Side-chain edits to an antibody Fv against a DUF2007 domain

A surface that mixes acidic and nonpolar side chains poses a chemical problem: a binder must cover the greasy patches without stripping water from carboxylates it cannot pair. The target, a DUF2007 domain-containing protein from an Omnitrophica bacterium, presented such a surface along a helix and its neighbouring strand and loops. All structures and binding effects were computed, not measured.

Target: MSQLVKIKTFRSEIEAEVAATVLREEGIEPYIHSDDAGGFEPQLQITRGVDLLVEEEDSERALELLAANASPQRD

Starting heavy (HC) and light (LC) variable domains: VH: EVKLEESGGGLVQPGGSMKLSCAASGFTFSDRNMDWVRQSPEKGLEWVAEIQPKSKNYAIHYAESVKGRFTVSRDDSKSSVYLQMNSLRAEDTGIYYCSGVYLLYWGQGTLVTVSA VL: QVVLTQSPGIMSASPGEKVTITCSASSSVSDLYWFQQKPGTSPKLWIYSTDMLVSGVPARFRGSGSGTSYSLTISRMEAEDAATYYCQQYEDNSATFGGGTKLEIK

The two are predicted to dock like this:
Amino acid sequence: MSQLVKIKTFRSEIEAEVAATVLREEGIEPYIHSDDAGGFEPQLQITRGVDLLVEEEDSERALELLAANASPQRD
Amino acid sequence: EVKLEESGGGLVQPGGSMKLSCAASGFTFSDRNMDWVRQSPEKGLEWVAEIQPKSKNYAIHYAESVKGRFTVSRDDSKSSVYLQMNSLRAEDTGIYYCSGVYLLYWGQGTLVTVSA
Amino acid sequence: QVVLTQSPGIMSASPGEKVTITCSASSSVSDLYWFQQKPGTSPKLWIYSTDMLVSGVPARFRGSGSGTSYSLTISRMEAEDAATYYCQQYEDNSATFGGGTKLEIK
Repeated sequence: MSQLVKIKTFRSEIEAEVAATVLREEGIEPYIHSDDAGGFEPQLQITRGVDLLVEEEDSERALELLAANASPQRD
Repeated sequence: EVKLEESGGGLVQPGGSMKLSCAASGFTFSDRNMDWVRQSPEKGLEWVAEIQPKSKNYAIHYAESVKGRFTVSRDDSKSSVYLQMNSLRAEDTGIYYCSGVYLLYWGQGTLVTVSA
Repeated sequence: QVVLTQSPGIMSASPGEKVTITCSASSSVSDLYWFQQKPGTSPKLWIYSTDMLVSGVPARFRGSGSGTSYSLTISRMEAEDAATYYCQQYEDNSATFGGGTKLEIK
């Protein structure tokens, strides 16, 4: 029984789709969830972010891949 | 291996027309947005047009500088995107790149020269 | 509509030197992208979502910023880093690029 878990939230679908494509190239199936589907006030829903999800068994590897690619903050 | 191959560039006179093609492979084309981006020494990189996949109703957007003259289209059965360029001007001269997945994937470009 | 202004337009750096390239937006943007381009080749996405390195980009690269002010930093310049770097942003399914910064090795 596989469940989807959220691994990162992006400010826009664009960044989420780029990150998803990076994961797919590494063999991890990604899923994108945005709250602006379906006809509520889209401007308000756009500001809530776009979630990138994977199946639970992939979550540790996906988090490691995204962490390895993030620019570390100075300090 | 992802591959984007542009074709159709060449020399054209001002006021003329030209159609560019881009063939894609190595990814699920029908689910991805596609873009055209051009480059010239004078203006650098300039986004031209975007076409969204079927799941986003094939929504199309153009740069203001090309609205009314350029038409982007796609054929998912051929994994191809097209740019029809009409009423060409000297300022449209440049290398035209096909790009996919929000500018993640790029072709090698095709040169368009608009000159009398 | 958003104008991206890169600074400097051209710069040189010695091997091992820290490099900082800036990108200023005329109004606030959500996130910023960086592209690397070498002569005779297509642009390559280098940094996305402001601070995320594309797979294969060396760890010496760093992206940062928010609002109207963004930067790309190389902690220690390498000869292979000589290239032109472009910033880019999306707003409402419309993209704009900065004018580019040509980075040369001394």

Numbering is sequential along each chain, and residues without an HC or LC label belong to the target. Each step edited the baseline, the best design up to that point.

With HC Y102N, the binder was predicted to hold the target less firmly. HC Tyr102, in CDR-H3, had packed against Ile14 and Glu17 on the helix, and the variant had no reliable pose. A small polar amide probably could not replace the ring's broad contact surface.

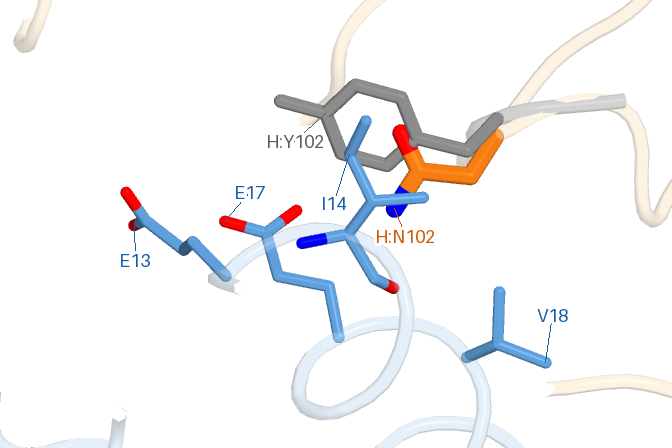
HC Y102N overlaid on the baseline pose near Glu13, Ile14, Glu17 and Val18, with the old side chain gray, the new one orange and target residues blue. These views use one predicted model apiece and draw its polar contacts as dashes; the text counts only contacts that most of the models share.

The LC Y48F variant was predicted to retain about the same affinity and was not adopted. Phenylalanine at this framework position covered Val18 and Ala19 as tyrosine had, although LC Met52 lost contact with Ala70. The hydroxyl appeared dispensable on this nonpolar patch.

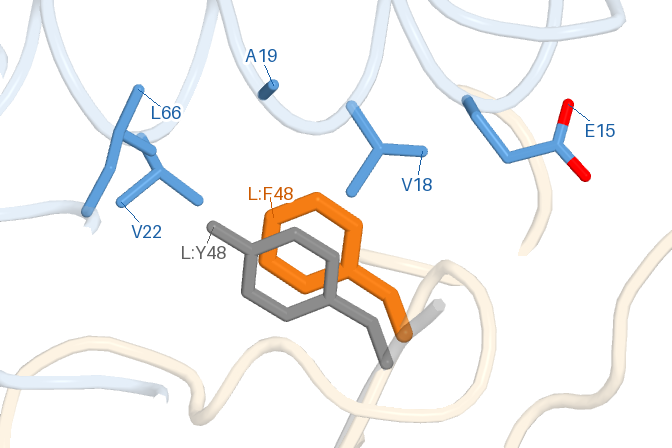
LC Y48F beside Val18, Ala19 and Val22.

When LC Y48R was made, predicted recognition deteriorated. The ring's packing on Val18 and Ala19 gave way to an uncertain binding mode, plausibly because a flexible, charged chain suited these hydrocarbon side chains poorly.

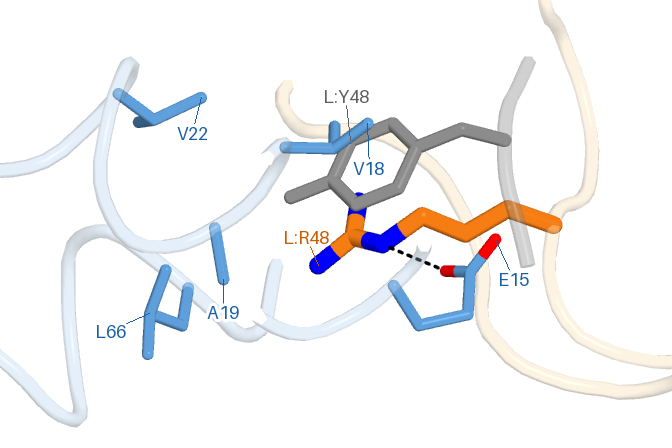
LC Y48R beside Glu15, Val18 and Ala19.

For LC D31E, computed binding went up, and the edit entered the baseline. LC Asp31, in CDR-L1, had packed against Glu15 with their negative charges close together. Glutamate kept the packing without that close approach, suggesting that its extra methylene eased repulsion. The gain came despite the loss of LC Tyr33 packing on Ile14 and of a backbone hydrogen bond between LC Asp51 and Ser71.

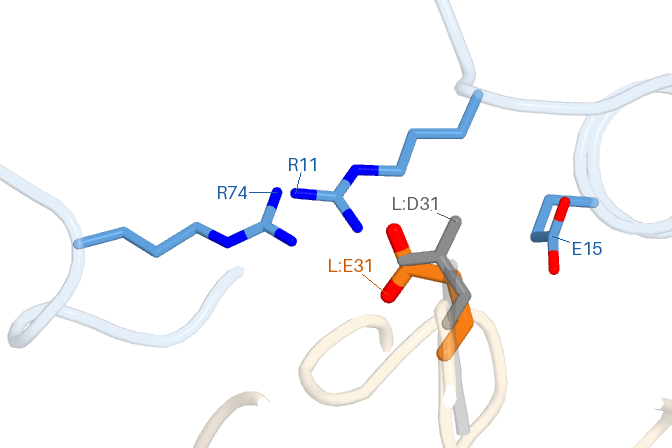
LC D31E near Arg11, Glu15 and Arg74.

LC Y48N registered a large fall in predicted affinity. No dependable pose emerged, and the short, polar asparagine probably left Val18 and Ala19 without the cover that tyrosine had supplied.

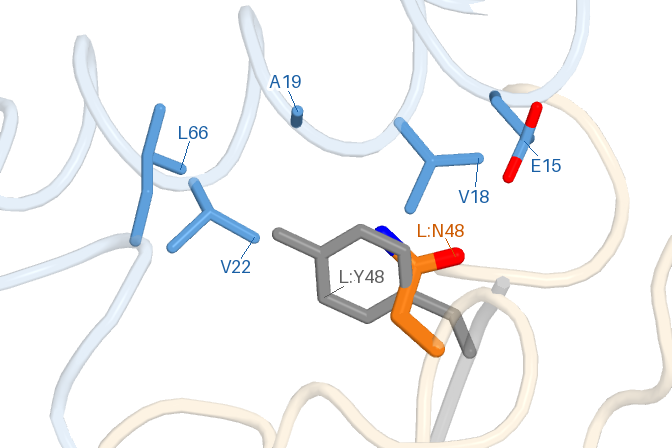
LC Y48N near Val18, Ala19 and Leu66.

With HC Y102H, the modelled hold on the target was far weaker. The variant could not be placed with confidence. Histidine is aromatic but smaller and more polar than tyrosine, so a ring alone seemed insufficient against Ile14 and Glu17.

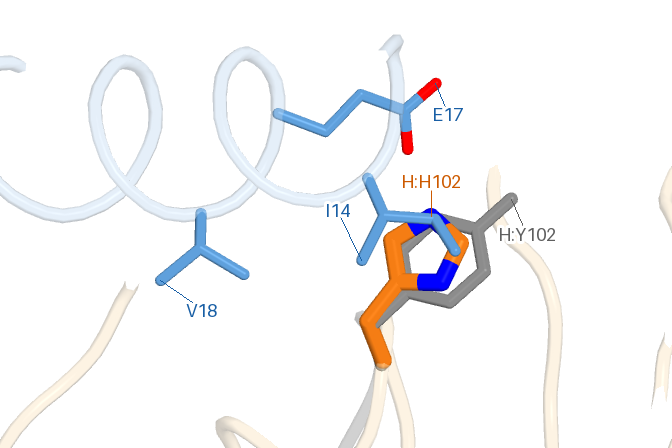
HC Y102H overlaid on the baseline pose near Ile14, Glu17 and Val18.

The LC Y48W variant was predicted to lose much of its affinity. Its pose was unresolved. Since phenylalanine had been tolerated over Val18 and Ala19, the likely difficulty was the size or shape of the indole.

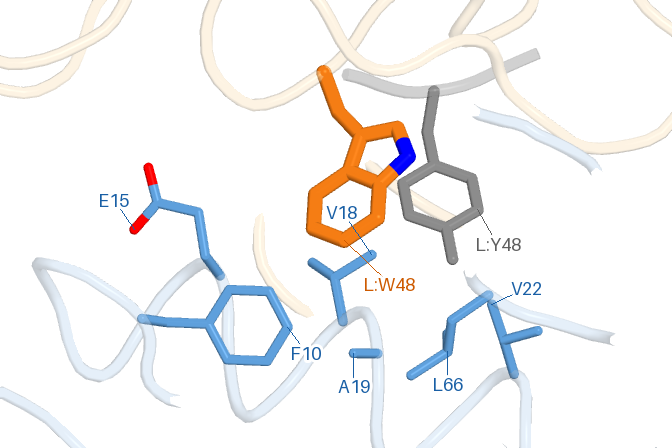
LC Y48W among Phe10, Val18, Ala19 and Val22.

Once LC Y33V was introduced, computed recognition worsened. LC Tyr33, in CDR-L1, had packed on Glu15 and hydrogen-bonded to it, whereas the variant had no settled pose. Valine lacks both the reach and the hydroxyl for that arrangement.

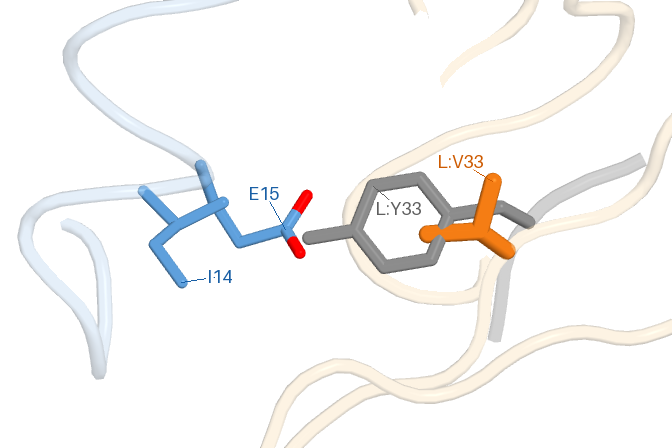
LC Y33V near Ile14 and Glu15.

For LC M52L, predicted binding rose, and the edit was carried forward. LC Met52, in CDR-L2, had rested on Lys8 and Leu66, while leucine packed on Phe10 in the strand. The branched, less flexible side chain may have fitted that aromatic surface better.

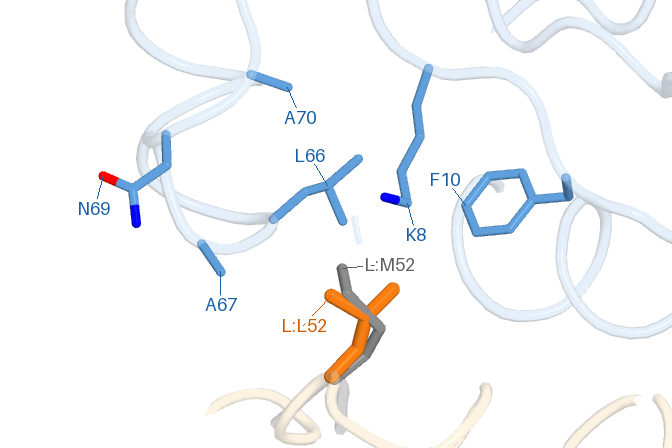
LC M52L among Lys8, Phe10 and Leu66.

LC Y90S registered a drop in computed affinity. LC Tyr90, in CDR-L3, had packed on Ile14, which serine scarcely reached. Nearby, LC Tyr33 lost its contacts with Glu15, LC Ser49 gained a hydrogen bond to Glu15, and LC Glu31 bonded to Ser12 while nearing the charge of Glu15. Reduced cover of Ile14 was the simplest explanation.

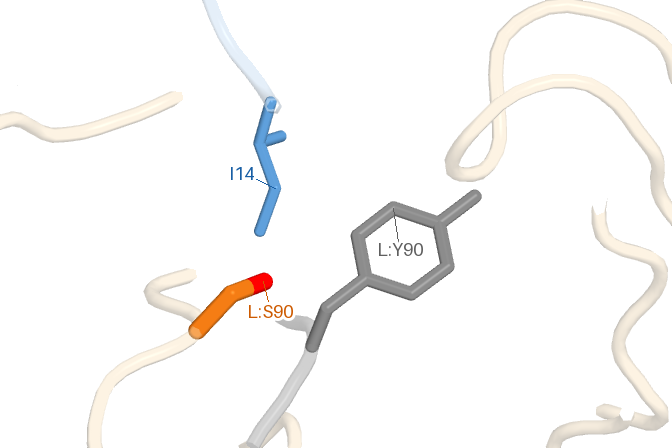
LC Y90S next to Ile14.

With HC D31S, the binder was predicted to hold the target much less firmly. HC Asp31, in CDR-H1, had made no persistent contact with the target, yet the variant lacked a reliable pose. The contacts did not explain this loss.

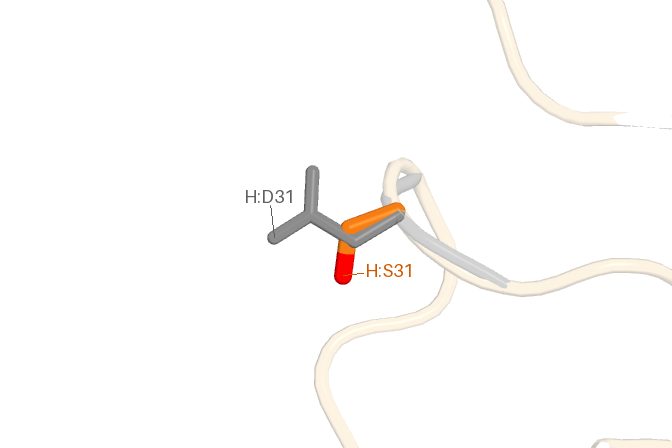
HC D31S overlaid on the baseline pose, with no target residue close enough to draw.

The LC Y33V variant, rebuilt on the baseline that now carried LC M52L, was predicted to lose affinity by a large margin. Tyrosine's packing and hydrogen bond at Glu15 again gave way to an uncertain pose, consistent with valine being a poor substitute in either background.

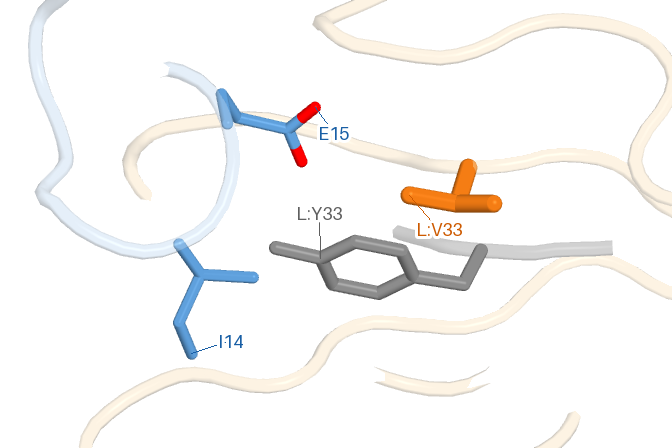
LC Y33V, in the LC M52L background, near Ile14 and Glu15.

When LC S30G was made, modelled recognition improved, and the variant became the baseline. Serine and glycine at this CDR-L1 position both only grazed Arg11, while HC Arg32 gained a hydrogen bond to Thr21. Glycine's backbone freedom may have let the Fv settle differently, but the local contacts showed no cause.

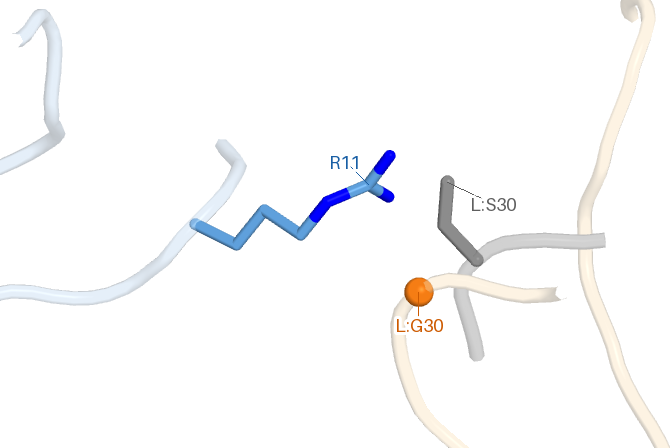
LC S30G next to Arg11.

For LC L53R, predicted binding stayed about level, and the baseline was unchanged. LC Leu53, in CDR-L2, had packed on Asn69. Arginine kept that contact and added hydrogen bonds to the backbone of Ala68, Asn69 and Ala70. LC Asp51 and LC Arg62 also engaged Ser71, while LC Tyr48 lost the contact it had acquired with Val22. Bonds to this loop may only have replaced bonds to water.

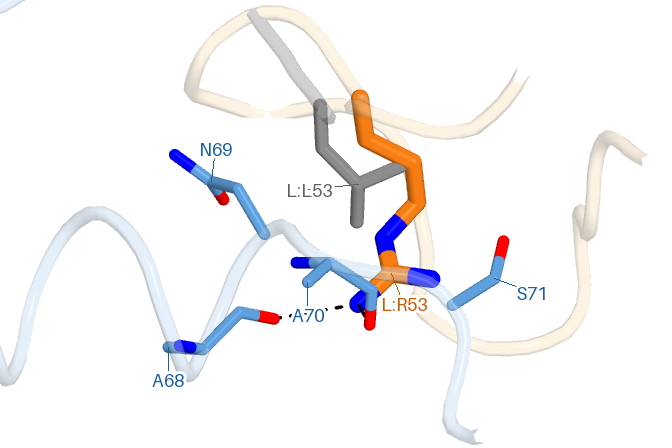
LC L53R along Ala68, Asn69, Ala70 and Ser71.

LC S49Y registered a steep decline in predicted affinity. LC Ser49, in CDR-L2, had fitted against Phe10 and Glu15, and the variant yielded no trustworthy pose. A phenol ring was probably too bulky for that space.

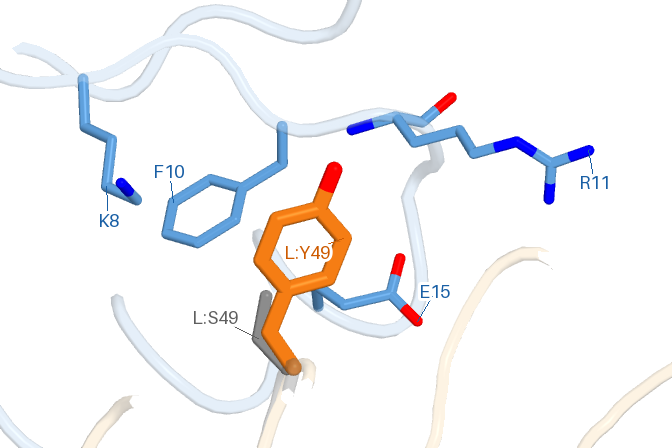
LC S49Y overlaid on the baseline pose near Lys8, Phe10, Arg11 and Glu15.

With HC L104Y, the binder was predicted to hold the target more firmly, and the edit was retained. HC Leu104, in CDR-H3, had packed only on Thr21, whereas tyrosine extended over Thr21, Val22 and Glu25. This wider coverage of the helix probably supplied the gain. Elsewhere, HC Arg32 lost its bond to Thr21, LC Tyr33 released Glu15, and LC Ser49 bonded to Glu15. LC Glu31 bonded to Ser12 and again approached the charge of Glu15, so any earlier relief of repulsion did not persist.

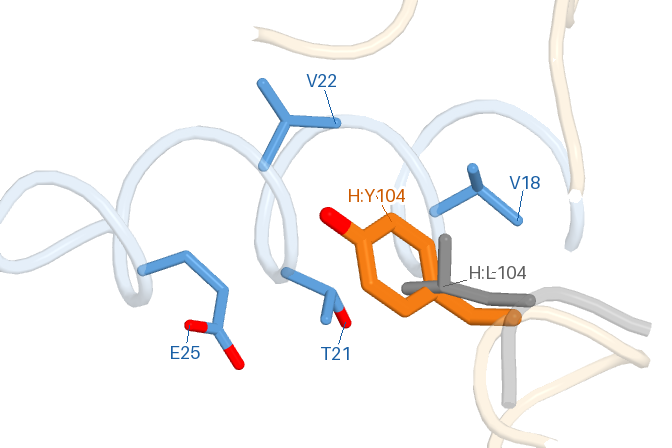
HC L104Y beside Thr21, Val22 and Glu25.

The LC D51S variant was computed to keep roughly the baseline's affinity and was set aside. LC Asp51, in CDR-L2, had only brushed Ala68 and Asn69, while the serine variant formed a backbone hydrogen bond with Asn69. As with LC L53R, extra bonding to this loop brought no clear benefit.

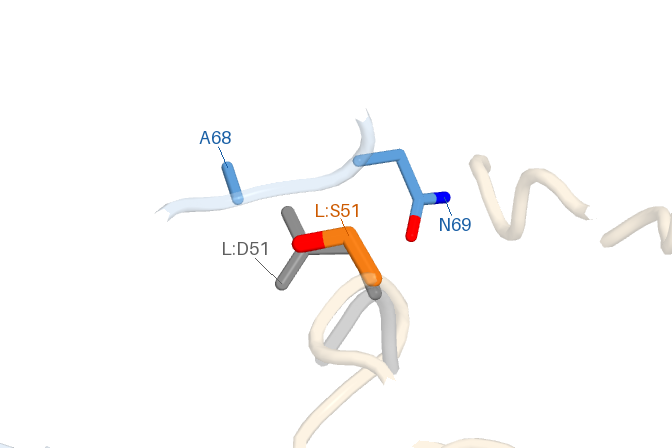
LC D51S near Ala68 and Asn69.

When LC Y48K was introduced, predicted recognition deteriorated sharply. LC Tyr48 had by then covered Val18, Ala19 and Val22, and the lysine variant had no well-defined pose. Placing a charge over this patch was probably costly, as it seemed to be with arginine.

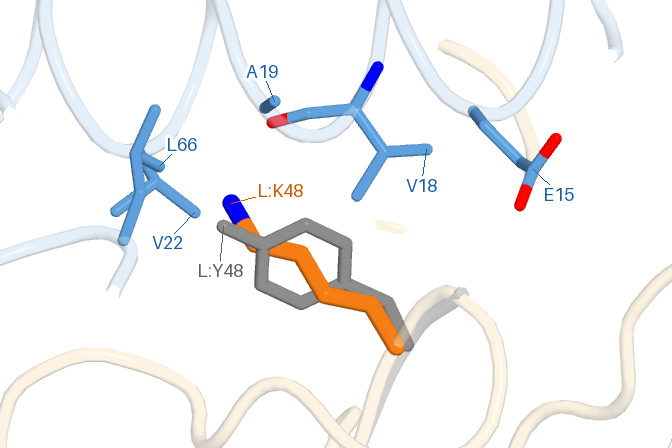
LC Y48K overlaid on the baseline pose near Val18, Ala19 and Val22.

The best design combined HC L104Y with LC S30G, D31E and M52L. It was predicted to bind far better than the starting Fv, with a confidently modelled interface.

Final design: VH: EVKLEESGGGLVQPGGSMKLSCAASGFTFSDRNMDWVRQSPEKGLEWVAEIQPKSKNYAIHYAESVKGRFTVSRDDSKSSVYLQMNSLRAEDTGIYYCSGVYLYYWGQGTLVTVSA VL: QVVLTQSPGIMSASPGEKVTITCSASSSVGELYWFQQKPGTSPKLWIYSTDLLVSGVPARFRGSGSGTSYSLTISRMEAEDAATYYCQQYEDNSATFGGGTKLEIK

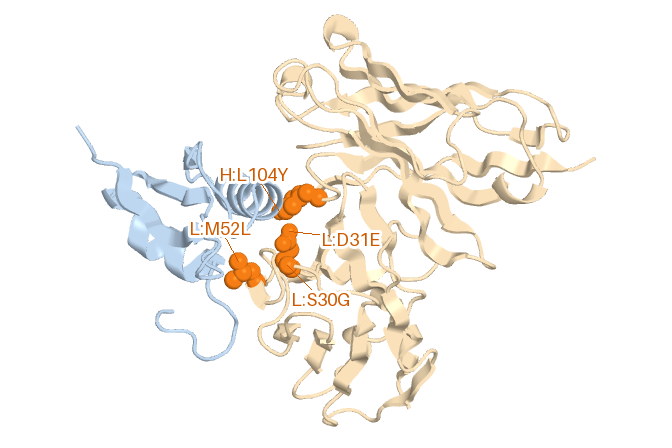
The final complex, with the target pale blue, the binder pale orange and side chains that differ from the start as orange spheres.

Overall, the predictions favored aromatic cover along the target helix: HC Tyr102 and LC Tyr90 at Ile14, tyrosine or phenylalanine at LC 48 over Val18 and Ala19, and HC Tyr104 across Thr21, Val22 and Glu25. HC Tyr105, hydrogen-bonded to Glu25, and HC Lys56, in a salt bridge with Glu13, also contributed contacts but were never varied. Near Phe10 and Glu15, the models preferred leucine at LC 52, a small serine at LC 49, glutamate over aspartate at LC 31 and glycine at LC 30. They also favored keeping LC Tyr33 and HC Asp31, although neither made a steady contact in the final complex. Extra hydrogen bonds to the loop around Asn69 offered little. The predictions argued against smaller polar residues at HC 102 or LC 90, tyrosine's bulk at LC 49, and charged, small polar or oversized side chains at LC 48.